# Designing a minibinder against very short patch repair endonuclease

The target was very short patch repair endonuclease from Pseudomonadota, an enzyme that nicks DNA at T:G mismatches. The binder was a helical protein of 72 residues.

Target sequence: MADTVSPEVRSRMMAANRRRDTGPELLVRRHLHARGLRFRLDVRKLPGSPDLVLARHRAAIFVHGCYWHRHQGCRFATTPKSNQAFWTTKFARNVERDERAIATLLHMGWRVGVVWECALKKDNRDASLSALVAWVHGNSDRTDIPARAPG

Starting binder: QKEITREEFLKELEKLIREFRKAAKKHGEKAIDAFNERAAKFLKNYNLSEEDEDYFDRVMEREFNEFFDRFR

Predicted structure:
């Protein structure tokens, strides 16, 4: 996103990117920071541009909105009322892109964690963030928070 | 689909988001239906590069997350 825009438009783009501090992403970032974990944000060099990267732990973390990334079985992954064929196709592309990025990261030797927005709602927040920290310190190469249902 | 410069794309996306936030403030949860419709039209109307579509998707995810956090 770059070379063909005016300096003023580029500045607005940079400001807009900084304003992507959503509640879920901010919660994860602050929790990890409070625990002394060092990370980089929005690492575009890596497939899928993970939201947080902990190089020391070789961990890439995605904080996924359940609606946009189609969290399977989640009550927040509702279907738009109109243009359903369009949205079905668009959402399938989102899922395929996410799956490809994760597979590529794993192949490159990265550990990959996905934290779903629903896991960070008040009732589940503390348990979810604790599970994420435990995963960061562990040696498992893949996690979903919450854990994916079997089958 | 229409060709669009990156600068035009960013201006149109900013307009789409501004109108969504305004509608959400005025109409609450009902704003989502009109926004979904306008977002679909946006993507149908413009031939976006892979980079611009990725940026569109990141912006949309943030807007949906903020919206649902407010109204769910």
């Amino acid at each position: 996103m770059a070379d063909t825009v005016s300096p003023e438009v580029r500045s607005r783009m940079m400001a807009a990117n900084r304003r992507r501090d959503t509640g879920p992403e901010l919660l994860v970032r602050r929790h990890l920071h409070a625990r002394g974990l060092r990370f980089r944000l929005d690492v575009r060099k890596l497939p899928g541009s993970p939201d947080l990267v902990l190089a020391r732990h070789r961990a890439a973390i995605f904080v996924h909105g359940c609606y946009w990334h189609r969290h399977q079985g989640c009550r927040f992954a509702t279907t738009p009322k109109s243009n359903q064929a369009f949205w079905t196709t668009k959402f399938a592309r989102n899922v395929e892109r996410d799956e490809r990025a994760i597979a590529t990261l794993l192949h490159m030797g990265w550990r990959v964690g996905v934290v779903w927005e629903c896991a960070l709602k008040k009732d589940n927040r503390d348990a979810s963030l604790s599970a994420l920290v435990a995963w960061v310190h562990g040696n498992s190469d893949r996690t979903d928070i919450p854990a994916r249902a079997p089958g | 689909q229409k060709e669009i410069t990156r600068e035009e794309f960013l201006k149109e996306l900013e307009k789409l988001i501004r109108e969504f936030r305004k509608a959400a403030k005025k109409h609450g949860e009902k704003a989502i239906d009109a926004f979904n419709e306008r977002a679909a039209k946006f993507l149908k109307n413009y031939n976006l590069s892979e980079e611009d579509e990725d940026y569109f998707d990141r912006v949309m995810e943030r807007e949906f997350n903020e919206f649902f956090d407010r109204f769910r």

In the starting model, binder helices 2 and 3 lay against the target's aromatic Y67, W68, F86 and W87, near its basic K90 and R97, while helix 1 reached the target's N-terminal region. All structures and outcomes here came from computation, with nothing measured in an assay. A script chose the changes, making each mutant from the best design so far, called the parent sequence.

## R6Y, E7K and E61Y

Binder R6 and E7 in helix 1 lay near the target's N-terminus, and E61 in helix 3 hydrogen-bonded to target H69 and the G65 backbone. Substituting tyrosine, lysine and tyrosine, respectively, was predicted to weaken binding. Y6 met target R10 and M14, K7 met V5, and Y61 lay against V63, H64 and G65 without those bonds. The ring may have been too bulky there, though no change was isolated.

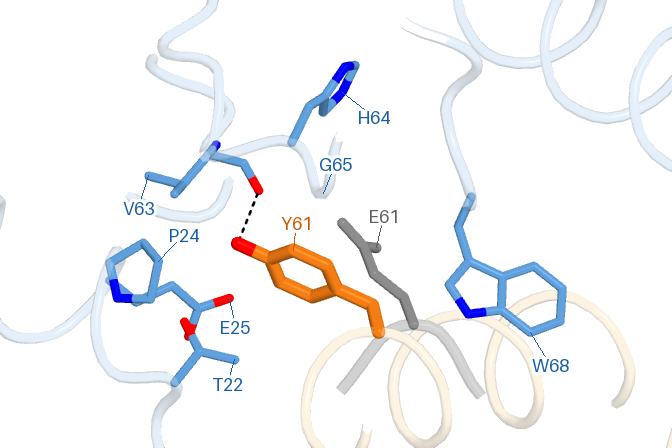
E61Y near target V63, H64 and G65, with the old side chain gray, the new one orange and the target's residues blue. Here and below, any dashes link polar atoms that lie close in one sampled model; the text counts only contacts that most of the models share.

## E61P

Proline replaced the binder glutamate that bonded to target G65 and H69. The mutant ranked level with the parent sequence and was not kept. P61 touched only target W68, but binder I32 gained contact with Y67, and F35 and F56 with W68. This packing may have offset the lost bonds.

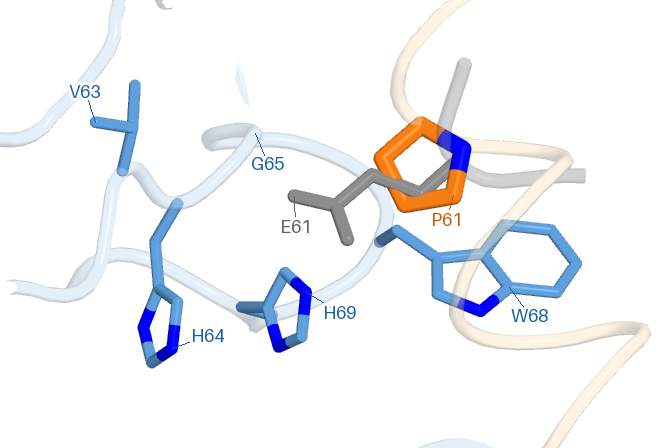
E61P with target G65, W68 and H69.

## D33E, A40I and E51W

In helix 2, binder D33 formed a salt bridge with target K81, and A40 rested on N83, F86 and W87. E51 in helix 3 grazed target M1. The mutant came out far behind in the prediction. E33 traded the salt bridge for hydrogen bonds, I40 kept the same neighbors, and W51 reached target D3, V5 and M13. Binder N36 and K44 each lost a contact, so helix 2 may have sat less well.

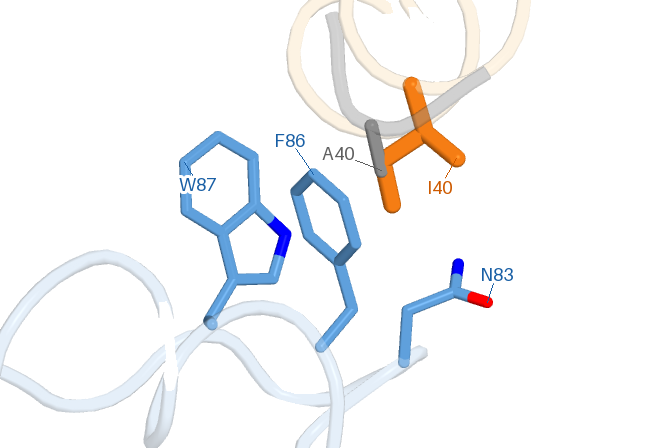
A40I with target N83, F86 and W87.

## E14D

Binder E14 in helix 1 only brushed target R12. Shortening it to aspartate left predicted binding essentially unchanged, and the parent sequence stayed. D14 formed a salt bridge with R12, but such a pair at the interface's edge may gain little over contact with water.

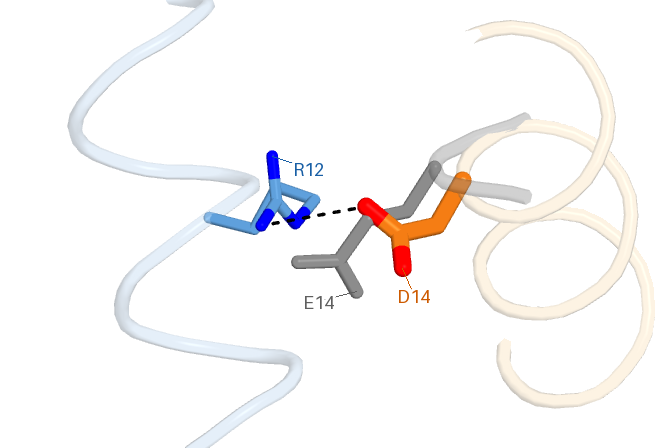
E14D with target R12.

## R6M, A40R and F64L

Binder R6 touched target M1, A40 faced N83, F86 and W87, and F64 in helix 3 lay on Y67 and W68. The mutant was predicted to bind more tightly and became the parent sequence. The binder shifted, and M6 settled against target R10, M13 and M14, with a backbone hydrogen bond to D3. R40 and L64 kept their predecessors' partners. A flexible nonpolar side chain plausibly suited the methionine-rich patch, but the credit could not be divided.

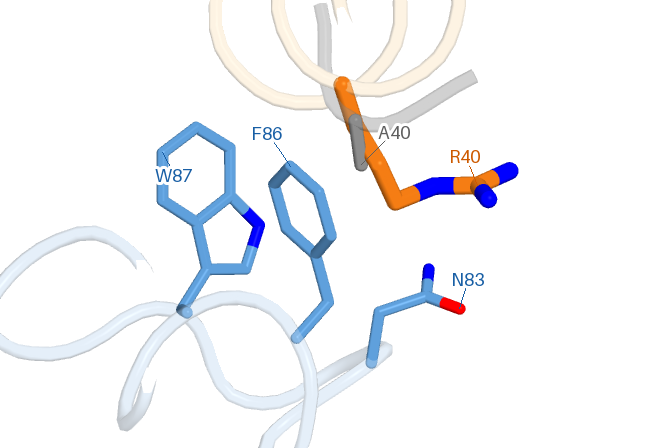
A40R with target N83, F86 and W87.

## L43D, E51Q and R58Y

Binder L43 in helix 2 contacted target F86 and K90. In helix 3, E51 skimmed target R10, and R58 sat near the like-charged R44. The mutant ranked much lower. D43 paired with target R93 but left K90, Q51 had no lasting contact, and Y58 met R18. Placing a carboxylate against the F86 ring may have cost more than the salt bridge returned.

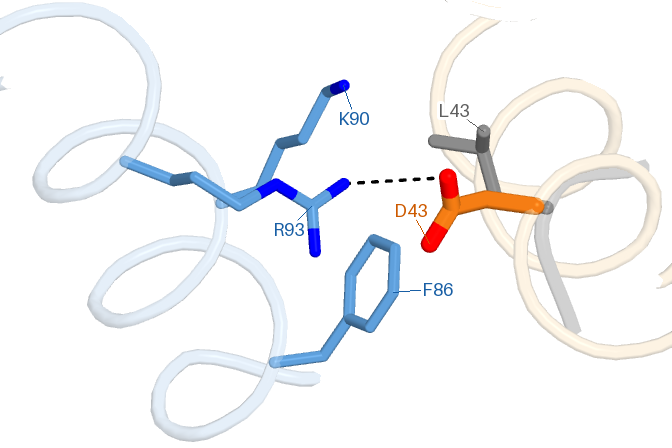
L43D with target F86, K90 and R93.

## E3Q, E53K and L64E

Binder E3, in the N-terminal loop, bonded to the target M1 backbone. E53 in helix 3 paired with target K90 and R93, and L64 covered Y67 and W68. The changes were predicted to destabilize the complex greatly. Q3 and K53 lost their partners, while E64 stayed against the rings. Likely causes were a positive charge facing basic residues and a negative one in a hydrophobic patch.

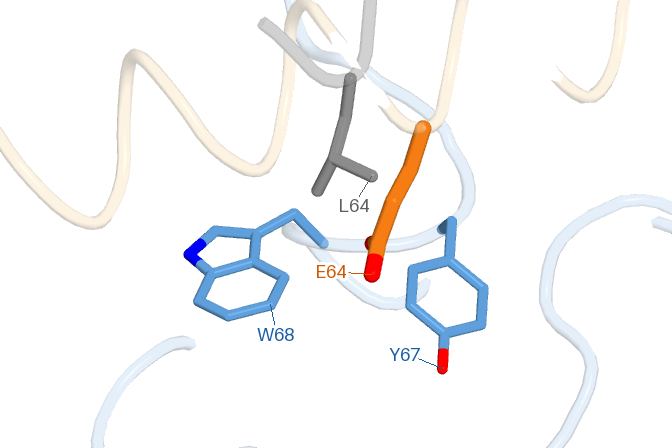
L64E with target Y67 and W68.

## E61D

Binder E61 touched target W68 and hydrogen-bonded to G65 and H69. With aspartate there, the design came out ahead in the prediction and became the parent sequence. D61 kept these contacts, while binder R62 gained salt bridges with target E25 and D51, and N65 reached P24. Being one carbon shorter, aspartate may have let helix 3 sit closer without giving up its bonds.

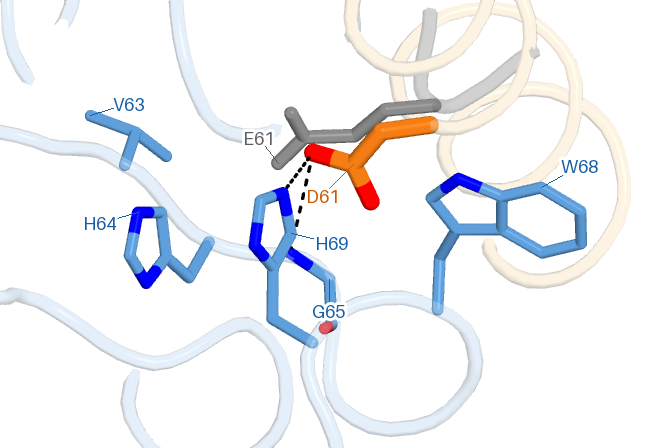
E61D with target G65, W68 and H69.

## K44F, V59Q and L64I

Binder K44 in helix 2 leaned on target F86, V59 in helix 3 had no regular partner, and L64 spanned target Y67 and W68. The mutant was far inferior by the score. The binder moved, F44 left F86, and Q59 scarcely reached R19. Target W68 lost its contacts with I64 and F35 and its hydrogen bond to D57. Isoleucine's branch near the backbone may have fitted poorly, though the other changes could have contributed.

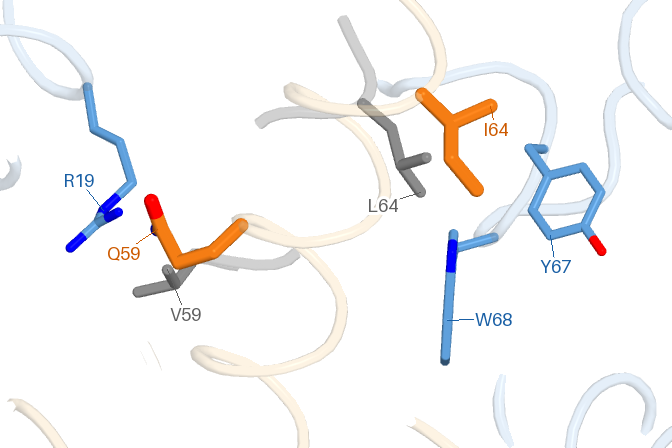
L64I and V59Q with target R19, Y67 and W68.

## E37Y, R40Q and D69E

Binder E37 in helix 2 grazed target N83, R40 rested on N83, F86 and W87, and D69 in helix 3 brushed G23 and K121. The mutant tied with the parent sequence in the prediction and was set aside. Q40 kept all three neighbors and hydrogen-bonded to N83, while Y37 and E69 made little or no contact. Position 40 apparently needed no positive charge.

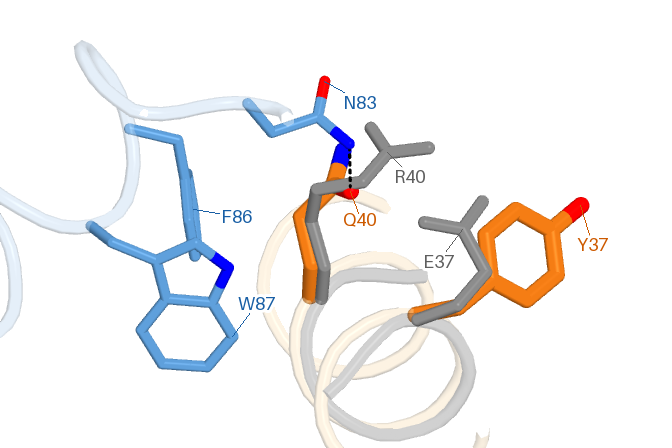
R40Q and E37Y with target N83, F86 and W87.

## F35M, E51I and Y55W

Binder F35 in helix 2 lay against target W68. In helix 3, E51 paired with target R10 and R44, and Y55 bonded to the M14 backbone. The mutant was predicted to bind more weakly. M35 left W68, I51 could form no salt bridges, and W55 touched S11, M14 and R44 without the hydrogen bond. Any of these losses could have mattered.

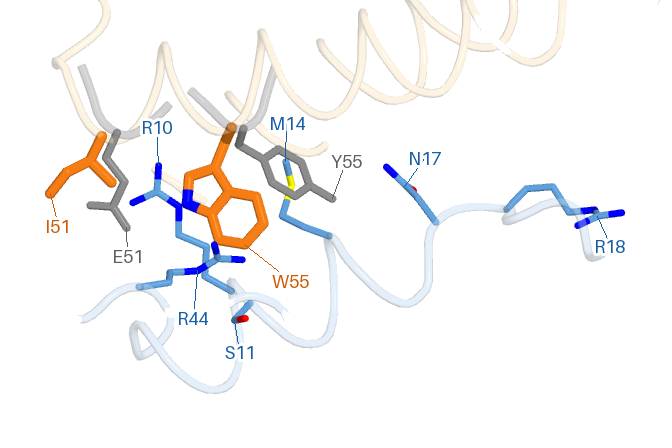
Y55W and E51I with target R10, S11, M14 and R44.

## N65V

Binder N65 in helix 3 touched target P24. Valine there made no appreciable difference to the ranking and was not carried forward. V65 touched target T22 as well, and binder D69 paired with K121, but these peripheral contacts seemed to add little.

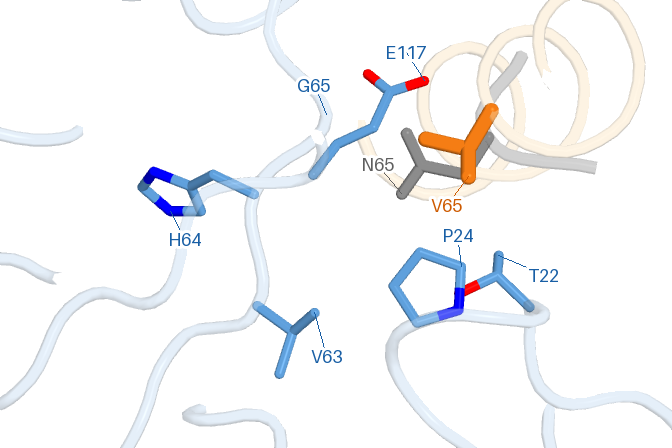
N65V with target T22 and P24.

## E50Q, E53V and E66S

In helix 3, binder E50 paired with target R100, E53 paired with K90 and R93, and E66 touched T22 and bonded to the G23 backbone. Predicted binding held about steady, and the parent sequence remained. Those contacts were lost or became faint, while binder R58 gained a salt bridge with target D42. The three acids therefore looked dispensable, which suggested that if E53K had hurt earlier, repulsion was the reason.

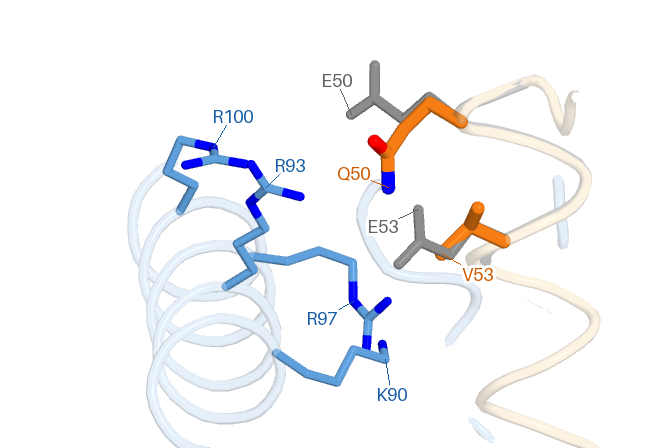
E53V and E50Q with target K90, R93, R97 and R100.

## N65H

Histidine replaced binder N65, the neighbor of target P24. The mutant scored on a par with the parent sequence and was not adopted. H65 added a hydrogen bond to target E117, while binder R62 lost its salt bridge with D51, so the two effects may have cancelled.

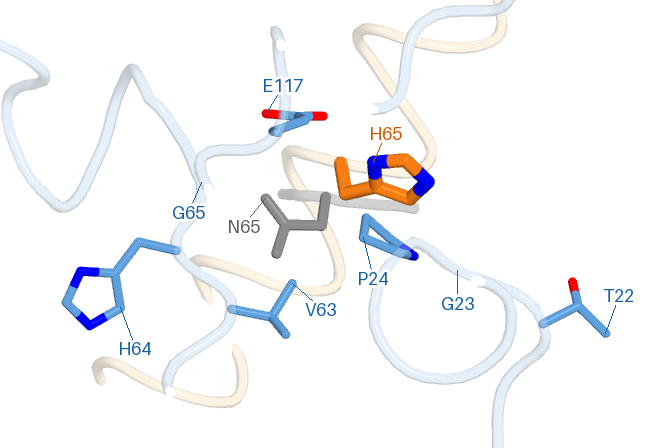
N65H with target P24 and E117.

## E3Y, M6Y and E66S

Binder E3 now only skimmed target M1, M6 lay on V5 and M13, and E66 bonded to the G23 backbone. The ranking hardly moved, leaving the parent sequence in place. Neither tyrosine held a contact, and S66 just grazed target T22. The binder's N-terminal end apparently contributed little by this stage, which tempered the earlier case for M6.

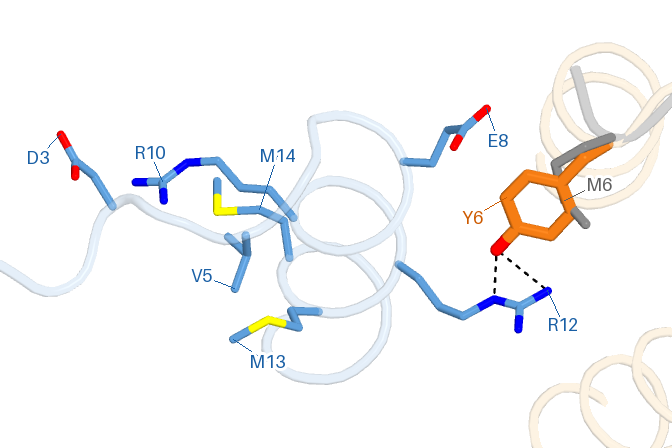
M6Y with target V5, M13 and M14.

## D69T

Binder D69, late in helix 3, lightly touched target G23 and K121. Threonine was neutral in the prediction and was not retained. T69 made similarly faint contacts with those residues and P24, suggesting that little depended on a charge here.

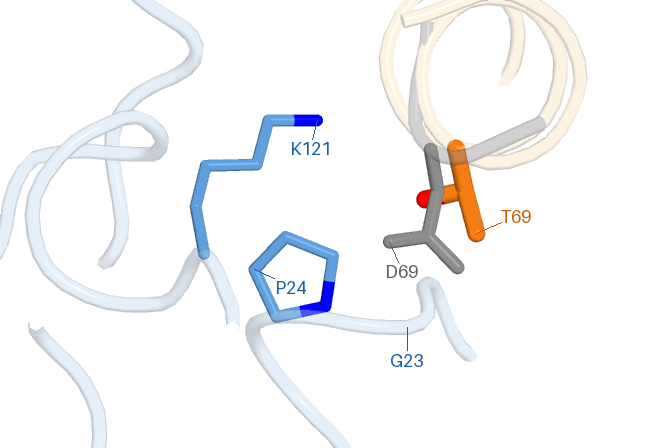
D69T with target G23, P24 and K121.

## E7M, R58Y and R62Y

Binder E7 had no consistent partner, R58 touched target S49, and R62 in helix 3 formed salt bridges with E25, D42 and D51. The mutant ranked lower. M7 brushed target M13, Y58 met R18 and R19, and Y62 met R19 and T22. The new packing probably failed to replace a positive charge at the target's acidic cluster, though R62Y was not tested alone.

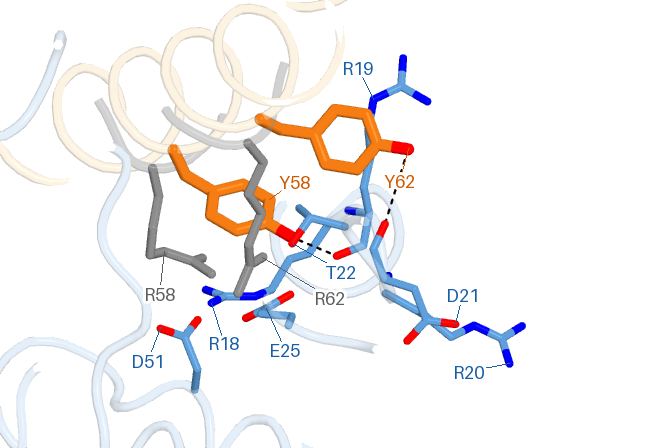
R62Y and R58Y with target R18, R19, T22, E25 and D51.

## F35R

Arginine replaced binder F35, whose ring lay against target W68. This single change was predicted to weaken binding greatly. R35 made no stable contact with the target. Losing the nonpolar contact with W68 was the likely cause, and a charge here may also have disturbed the binder's own packing.

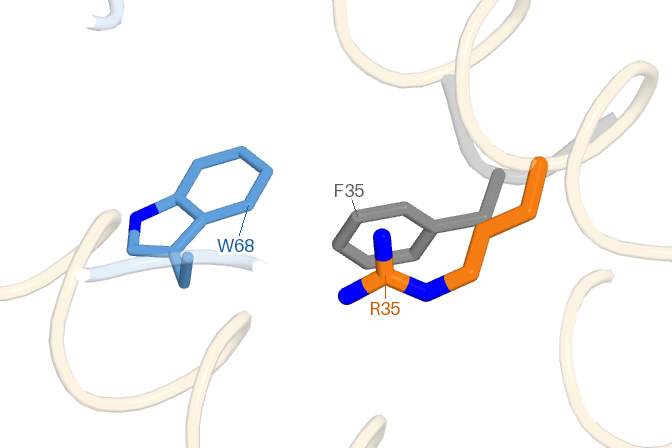
F35R with target W68.

## The resulting design

The best design carried R6M, A40R, E61D and F64L. It ranked far above the start, and its interface was predicted with confidence.

Final binder: QKEITMEEFLKELEKLIREFRKAAKKHGEKAIDAFNERARKFLKNYNLSEEDEDYFDRVMDRELNEFFDRFR

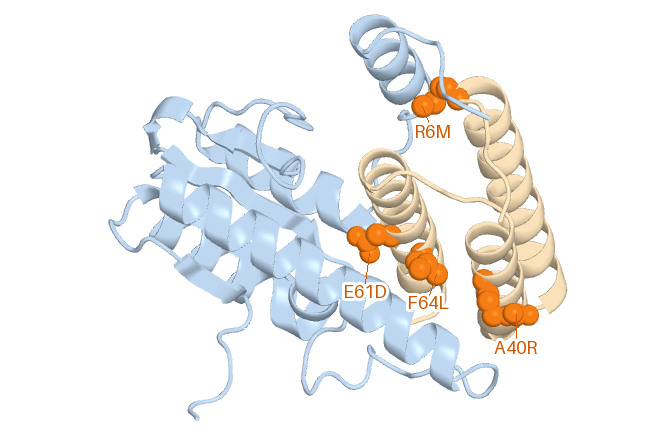
The final complex, with the target pale blue, the binder pale orange and the side chains that differ from the start as orange spheres.

## What the target wants from a binder

The predictions favored nonpolar cover for target Y67 and W68, supplied by binder I32, F35, M60, L64 and F68, and for target F86, supplied in part by L43. Single changes gave the clearest evidence: phenylalanine far outranked arginine at binder position 35, and aspartate outranked glutamate at 61, beside target G65 and H69.

Around this core, the favored design matched charges, with binder R62 facing target E25, D42 and D51, E51 facing R10 and R44, and D57 facing K90 and R97. D57 was never varied, and the other two were changed only in combinations. Binder positions 3, 6, 14, 37, 40, 50, 65, 66 and 69 tolerated at least one substitution, and extra contacts there did not reliably help.

The predictions argued most directly against arginine at binder position 35. Combined changes also counted against acids at 43 and 64, isoleucine at 64, lysine at 53, and tyrosine at 58, 61 and 62.